The target was a DUF1840 domain-containing protein from Paraburkholderia.

Target sequence: MLVTFRSPASPDVIMLKNLAQYLLGLIGKHLETIGVIQHAELSRAINRLETAISEEAQADVALESLYHVPDAHGHTTGEDHRGLAQRAWPLLDMMREASRQNVDIIWGL

Starting nanobody, numbered sequentially along the chain: EVQLVESGGGLVQPGGSLRLSCAASGFTLSDYSSSWVRQAPGKGLEWIGRIITDGSTGYNPSLKSLVTISRDNSKNTLYLQMNSLRAEDTATYYCATLVRDDDGTLHPYWGQGTTVTVSS

The two are predicted to dock like this:
């Protein structure tokens, strides 16, 4: 099942429901059937998402330093191997542009 | 006060057709995007389709051949035309719109729903 995020500032961002729920959870929101990231929330939401991405990247570097292995998220076969930064990037980019233009992000319509 | 009120539900035989209405008050429908959503008994919400400000529509691919959304701006009313109804179309049907309140924030508004029962 797909979720489509929309903003006047950006092209639509489409992702699987599970990813949308995870990313919204990181910024302190729940995936409702119809919802909004209000303009006023965007600065805090961007900070939270950037922090989560940085923390994952630091953990990956630490693992690589100890064991000389690639990104821990890339060890399993067949599934989504991308790290949080790459998976979150389309929504993070949308949030940054929406913040710059003082507009909201919506989903479910 | 923003309100959405659905009507037009009822009992219909398989193969039949039905038109649902969603009367809006407290805001102008043509200023916003609106959706129809349904919930069958014991199931989750299923998106049916939307109509945007310029009148363009988009539909759930699994329902696209069965439904048509329209809007009558003079009556501030949204419609859902359903054709070739089947038992699995038995559900409560809702309209929903994100509307900007006086404080400048967007909020979702839902109607109370209208029930369609498709049965022999």
């Amino acid at each position: 099942m797909l979720v489509t995020f929309r903003s006047p500032a950006s092209p639509d961002v489409i992702m699987l429901k599970n990813l949308a729920q995870y990313l919204l959870g990181l910024i302190g929101k729940h995936l409702e059937t119809i919802g909004v990231i209000q303009h006023a929330e965007l600065s805090r939401a961007i900070n939270r998402l950037e922090t989560a991405i940085s923390e994952e990247a630091q953990a990956d570097v630490a693992l690589e330093s100890l064991y000389h292995v690639p990104d821990a998220h890339g060890h399993t076969t067949g599934e989504d191997h991308r790290g949080l930064a790459q998976r979150a990037w389309p929504l993070l980019d949308m949030m940054r542009e929406a913040s710059r233009q003082n507009v909201d992000i919506i989903w479910g319509l | 006060e923003v309100q959405l009120v659905e009507s037009g539900g009822g009992l219909v035989q398989p193969g039949g057709s039905l038109r649902l209405s969603c009367a809006a008050s407290g805001f102008t429908l043509s200023d916003y995007s609106s959706s129809w959503v349904r919930q069958a008994p014991g199931k989750g919400l299923e998106w049916i389709g939307r109509i945007i400000t310029d009148g363009s529509t988009g539909y759930n691919p699994s329902l696209k051949s069965l439904v048509t959304i329209s809007r009558d701006n003079s009556k501030n009313t949204l419609y859902l035309q359903m054709n070739s109804l089947r038992a699995e179309d038995t559900a409560t049907y809702y309209c929903a719109t994100l509307v900007r309140d006086d404080d400048g924030t967007l909020h979702p508004y839902w109607g109370q729903g209208t029930t369609v029962t498709v049965s022999s």

All structures and binding changes described here were predicted by computation, not observed in an experiment.

The first variant carried L98W in the binder's CDR3, where the leucine lay against a hydrophobic patch formed by target I34, V36, I106 and L109. As a result of L98W, predicted affinity decreased sharply. The variant could not be placed on the target with confidence. Tryptophan is also hydrophobic, but its broad, rigid ring probably did not fit the space that leucine filled. The starting design remained the incumbent.

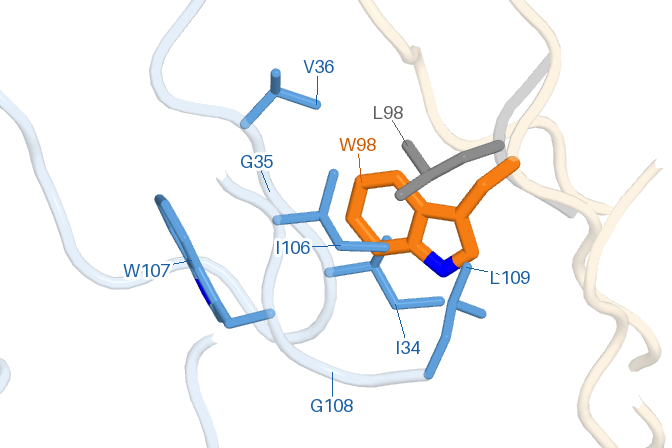
L98W overlaid on the incumbent's pose near target I34, V36, I106 and L109, with the old side chain gray, the new one orange and target residues blue. Each close-up shows one of several predicted models, with close polar atoms joined by dashes; the text goes by what most predictions agree on, which may be fewer bonds.

R50K changed a CDR2 arginine that touched target L109 and sat close to the like charge of target R6. The predicted verdict on R50K was much weaker binding. No reliable bound arrangement emerged. Lysine kept the positive charge, which suggested that arginine's reach or its flat guanidinium group mattered here. R50 was retained.

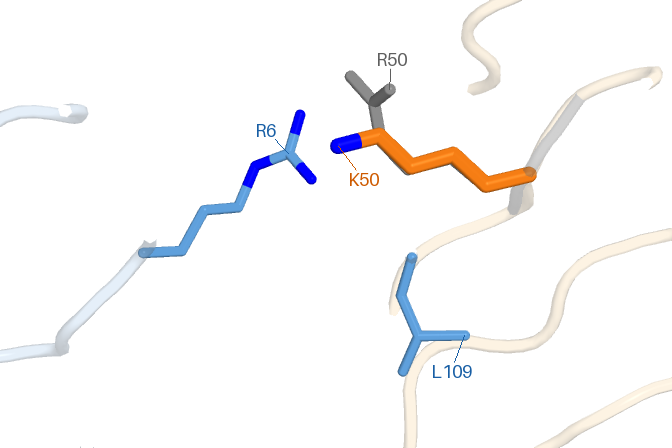
R50K overlaid on the incumbent's pose, with target R6 and L109.

T105Q replaced a CDR3 threonine that rested against target Q38. Binding-wise, the T105Q variant was predicted to be improved, and it became the incumbent. The glutamine still leaned on Q38, and elsewhere binder S35 gained contact with target L109. A longer polar side chain may have met Q38 more comfortably and let the binder settle a little differently, although the contacts did not establish this.

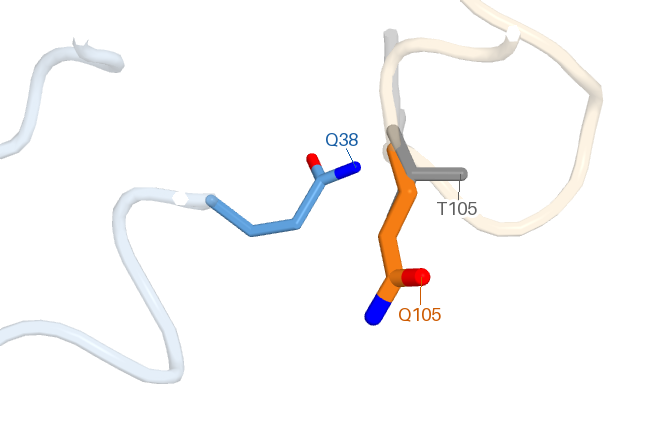
T105Q beside target Q38.

L106P was made on the new incumbent. This CDR3 leucine contacted target V36 and D104, while its backbone formed a hydrogen bond to target Q38. With L106P introduced, the modelled affinity of the binder for the target fell steeply. The position of the binder became uncertain. Proline restricts the backbone, lacks an amide hydrogen and reaches less far than leucine, so it could have disturbed both the hydrogen bond and the packing. The replacement was dropped.

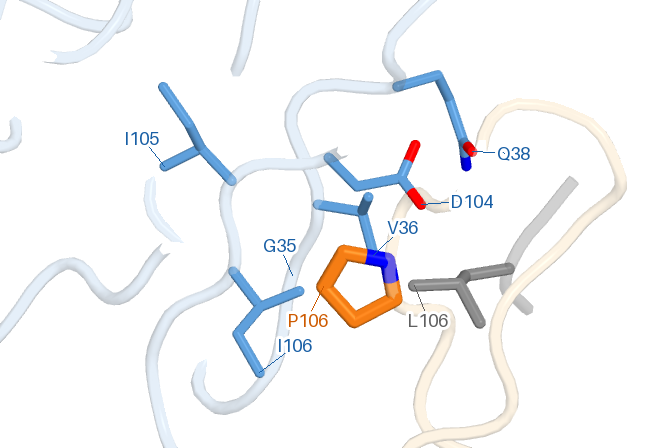
L106P superimposed on the incumbent's pose near target V36, Q38, D104 and I106.

S33W altered a CDR1 serine that only grazed target L109. As a result of S33W, predicted affinity increased greatly. The tryptophan lay against both R6 and L109 of the target. An indole ring can cover a leucine side chain and also pair favorably with an arginine, so it probably filled space that serine had left open. This variant, carrying S33W+T105Q, became the incumbent.

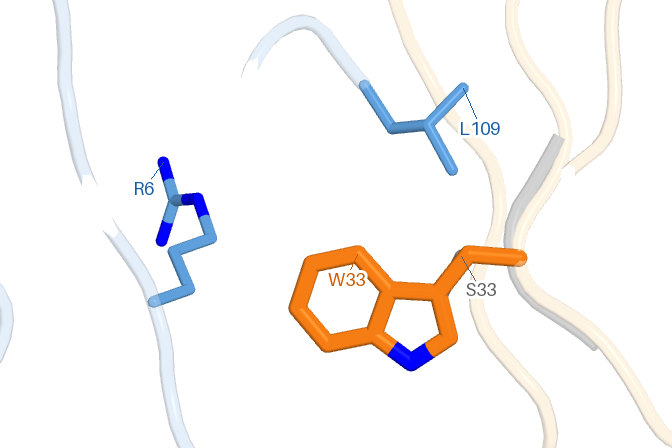
S33W with target R6 and L109.

R100K exchanged the CDR3 arginine that formed a salt bridge with target D104. For R100K, the computed verdict was that binding worsened greatly. The lysine made no persistent contact with the target. Positive charge alone seemed insufficient, and the bridge probably depended on arginine's length and its ability to meet a carboxylate with paired hydrogen bonds. The incumbent kept R100.

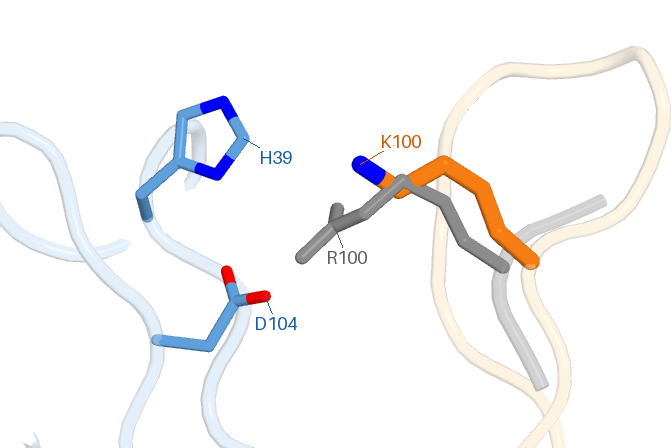
R100K with target H39 and D104.

S35M lengthened the small CDR1 side chain that touched target L109. In predicted binding, the S35M variant was severely impaired. It yielded no dependable model of the complex. Although methionine could in principle pack well against a leucine, there was probably too little room for it beside L109. Serine stayed in place.

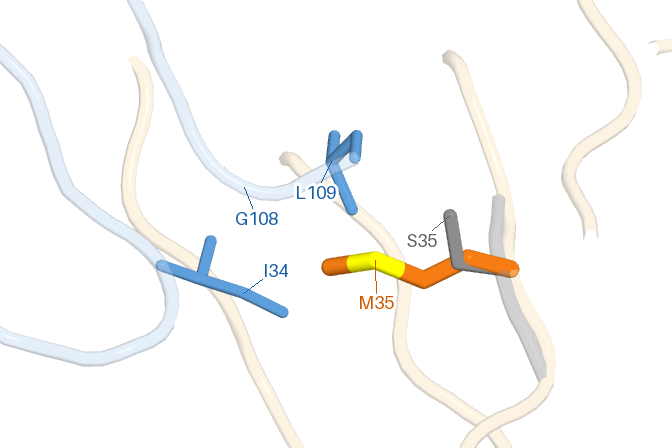
S35M laid onto the incumbent's pose, with target I34, G108 and L109.

L106D put an acid in place of the binder leucine that touched target V36 and D104 and was held to target Q38 through its backbone. With L106D introduced, computed affinity fell far below the incumbent's. No convincing binding mode was found. Aspartate would have removed nonpolar cover from V36 and brought a negative charge close to D104, either of which could have accounted for the loss. It was not carried forward.

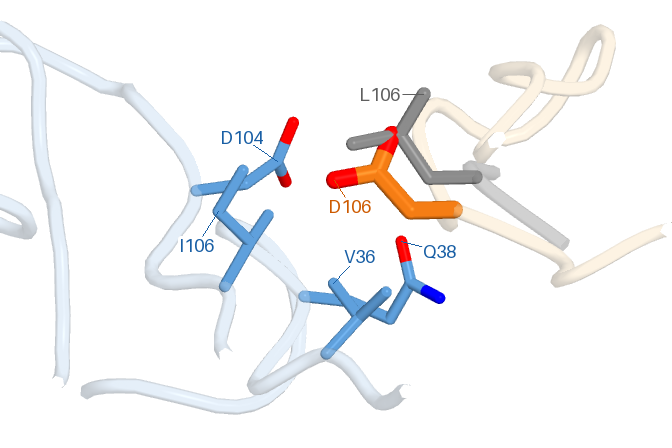
L106D laid onto the incumbent's pose, with target V36, Q38, D104 and I106.

S35R returned to the CDR1 serine next to target L109. As a result of S35R, expected affinity decreased heavily, and the incumbent stood. The binder had no well-defined placement. Arginine and methionine differ in charge but are both much longer than serine, so crowding was the simplest explanation for the two results together.

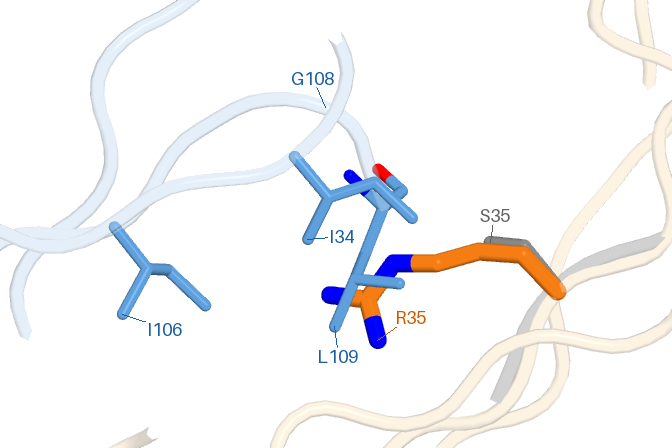
S35R overlaid on the incumbent's pose, with target I34, I106, G108 and L109.

L98V shortened the CDR3 leucine that spanned target I34, V36, I106 and L109. The modelled verdict with L98V in the binder was far poorer binding. Valine kept the contact with L109 but lost those with I34, V36 and I106. It was apparently too short to reach across the patch. Taken with L98W, this pointed to a need for a particular size and shape as well as hydrophobicity, and L98 was kept.

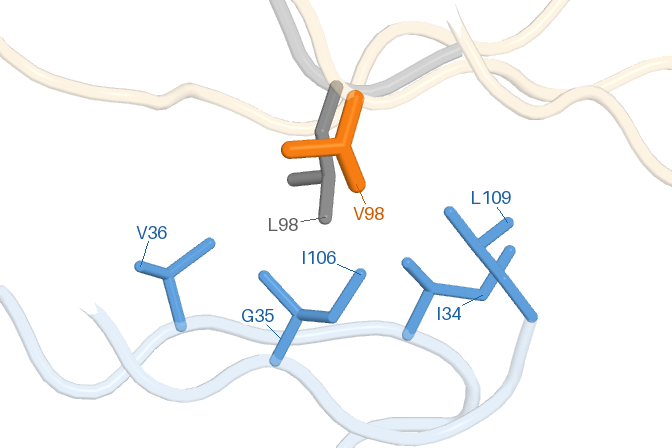
L98V with target I34, V36, I106 and L109.

A96W placed an aromatic ring at the base of CDR3, where alanine made only glancing contact with target I34 and L109. Binding-wise, the A96W variant was predicted to be badly impaired, and it was set aside. The complex could not be modelled with confidence. Light contact did not necessarily mean spare room: the alanine probably occupied a confined spot where tryptophan would collide with the target or with the binder's own loop.

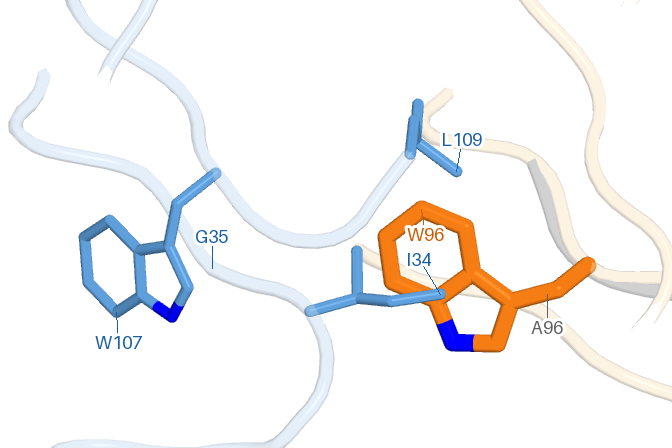
A96W superimposed on the incumbent's pose, with target I34, G35, W107 and L109.

W33E replaced the CDR1 tryptophan that covered target R6 and L109. With W33E introduced, predicted affinity dropped sharply. No trustworthy bound structure resulted. Glutamate might have paired with R6, but any such attraction apparently could not make up for the missing ring. Both serine and glutamate fared far worse than tryptophan, suggesting that this position rewarded a broad packing surface. W33 stayed.

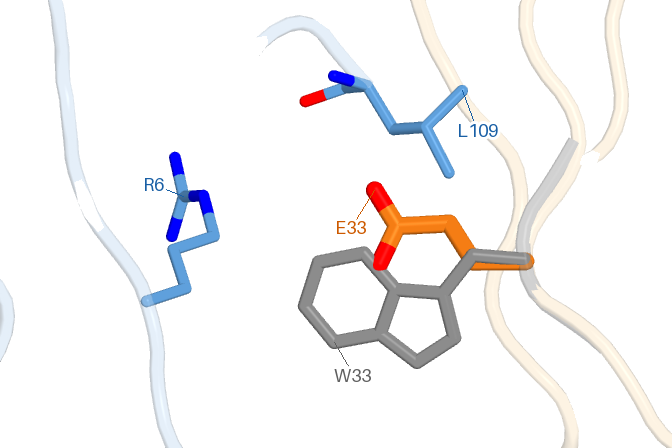
W33E overlaid on the incumbent's pose, with target R6 and L109.

P108G changed a proline late in CDR3 that just brushed target I34. As a result of P108G, computed affinity decreased by a wide margin. The binding mode was unresolved, and so slight a contact did not explain so large a loss. Proline may have held CDR3 in a shape suited to the target, whereas glycine would have allowed many other conformations. The incumbent was unchanged.

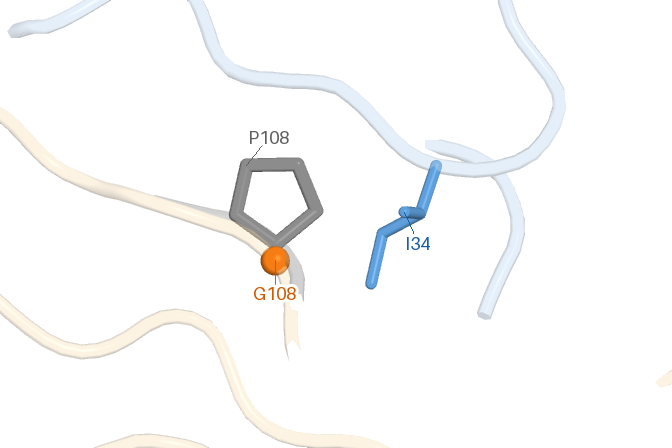
P108G beside target I34.

H107I swapped a CDR3 histidine that had no lasting contact with the target. The predicted verdict on H107I was that binding held about steady. Isoleucine did not engage the target either, so the side chain probably pointed away from the interface. With no clear advantage, the variant did not displace the incumbent.

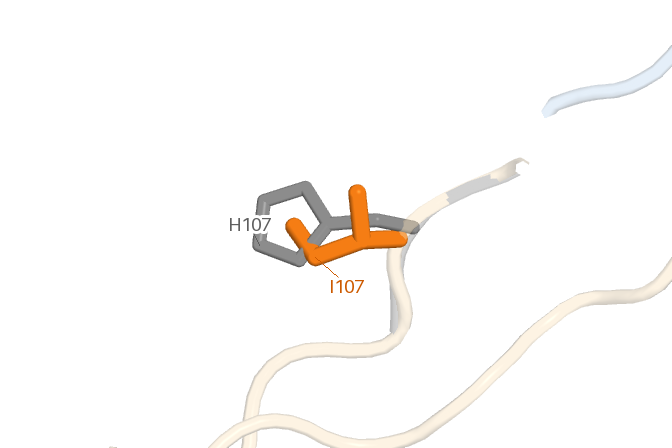
H107I, with no target residue near enough to be drawn.

L98N introduced an amide where the binder's leucine met target I34, V36, I106 and L109. In modelled binding, the L98N variant was greatly impaired. It could not be positioned reliably. Asparagine branches much as leucine does, but it is smaller and polar, and burying its amide against these nonpolar side chains was probably costly. Leucine was retained, having outperformed a larger, a shorter and a polar replacement.

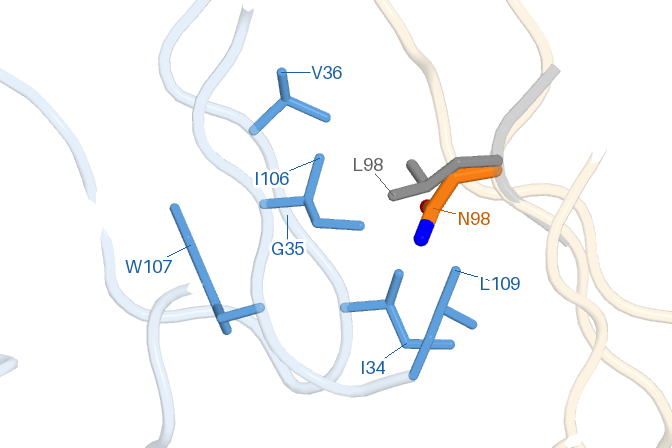
L98N laid onto the incumbent's pose near target I34, V36, I106 and L109.

L106F enlarged the CDR3 leucine that sat against target V36 and D104 and made the backbone hydrogen bond to target Q38. With L106F introduced, the expected affinity for the target fell a long way. The calculation gave no clear bound arrangement. Phenylalanine preserved the nonpolar character, so its bulk or flat shape was the likelier problem, perhaps pushing the loop away from Q38. The incumbent kept its leucine.

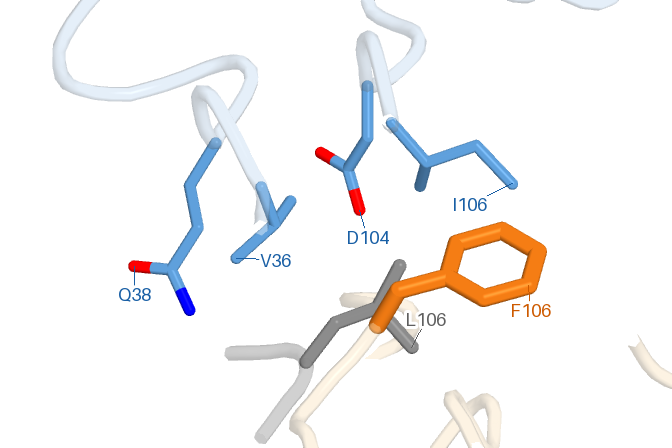
L106F with target V36, Q38, D104 and I106.

R50E reversed the charge of the CDR2 arginine near target R6. In the incumbent, this arginine both touched target L109 and donated a hydrogen bond to its backbone. As a result of R50E, predicted affinity decreased drastically, and R50 was kept. No credible complex was obtained. Glutamate would have removed the repulsion with R6, but it could not donate that hydrogen bond. Since lysine had also fared poorly, arginine's specific fit against L109 seemed to outweigh the cost of the nearby like charge.

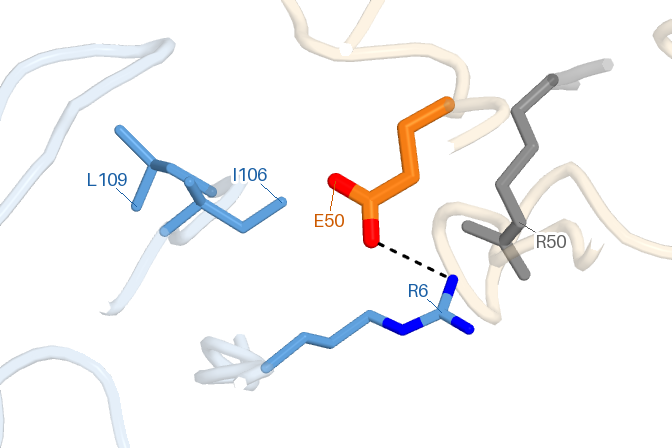
R50E with target R6, I106 and L109.

L106Q put a neutral polar side chain in place of the binder leucine that contacted target V36 and D104 and bonded through its backbone to target Q38. The computed verdict on L106Q was much worse binding. Glutamine kept the V36 contact and the bond to Q38, and it exchanged packing against D104 for a hydrogen bond. Binder W33 also gained contact with target I106. These contacts did not readily explain the loss, though the new bond may have failed to repay the cost of removing water from the amide. The variant was not adopted.

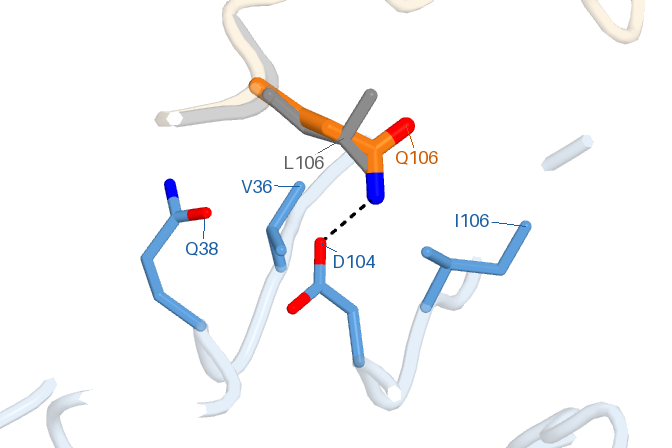
L106Q with target V36, Q38, D104 and I106.

R100P replaced the CDR3 arginine that was paired with target D104. Binding-wise, the R100P variant was predicted to be strongly impaired, and the incumbent held. Its placement on the target was uncertain. Proline could not form the salt bridge and may also have bent the loop. Loss of the bridge was a likely cause shared with R100K.

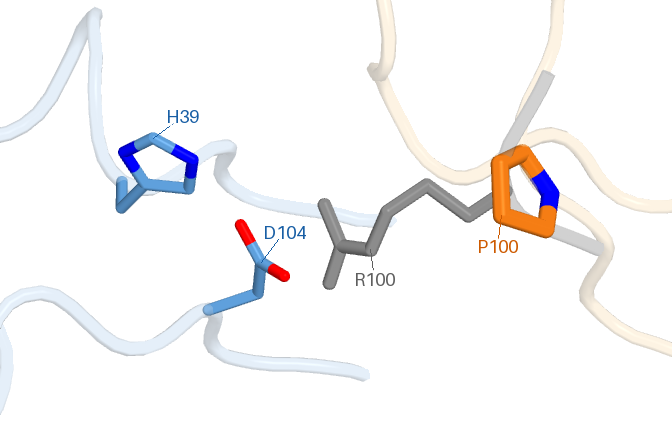
R100P superimposed on the incumbent's pose, with target H39 and D104.

The highest-ranked design in the series carried S33W+T105Q. It was predicted to bind far better than the starting nanobody, and its interface was modelled with moderate confidence.

Final sequence: EVQLVESGGGLVQPGGSLRLSCAASGFTLSDYWSSWVRQAPGKGLEWIGRIITDGSTGYNPSLKSLVTISRDNSKNTLYLQMNSLRAEDTATYYCATLVRDDDGQLHPYWGQGTTVTVSS

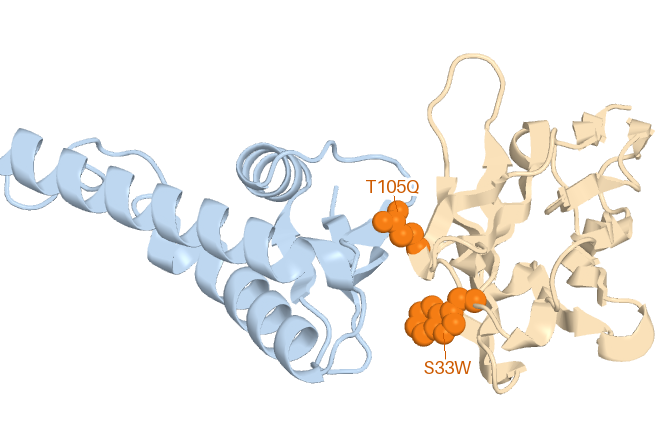
The whole final complex, with the target pale blue, the binder pale orange and the side chains from S33W+T105Q as orange spheres.

Overall, the predictions favored a binder that covered the target's hydrophobic patch with closely fitted side chains. Binder position 98 needed leucine to span target I34, V36, I106 and L109. Binder position 106 also did best with leucine, which lay against target V36 and D104 while its backbone bonded to target Q38. Around target L109, the preferred binder residues were a large aromatic at 33, which also reached target R6, a small serine at 35 and an arginine at 50. On the polar side, arginine at binder 100 supplied the salt bridge to target D104, and glutamine was preferred to threonine at binder 105, beside target Q38. The binder's framework added contacts that were not varied: L45 with target T33, W110 with target T33 and I34, and W47 with target L109.

The predictions disfavored changing the size or polarity of binder L98 or L106, adding bulk at S35 or A96, and replacing R50 or R100, even with lysine. They also argued against acids at binder 33 or 50 despite the nearby target R6, and against altering the CDR3 backbone by placing proline at 100 or 106 or glycine at 108. Of the positions tested, only binder 107, which made no steady contact, appeared indifferent to its replacement.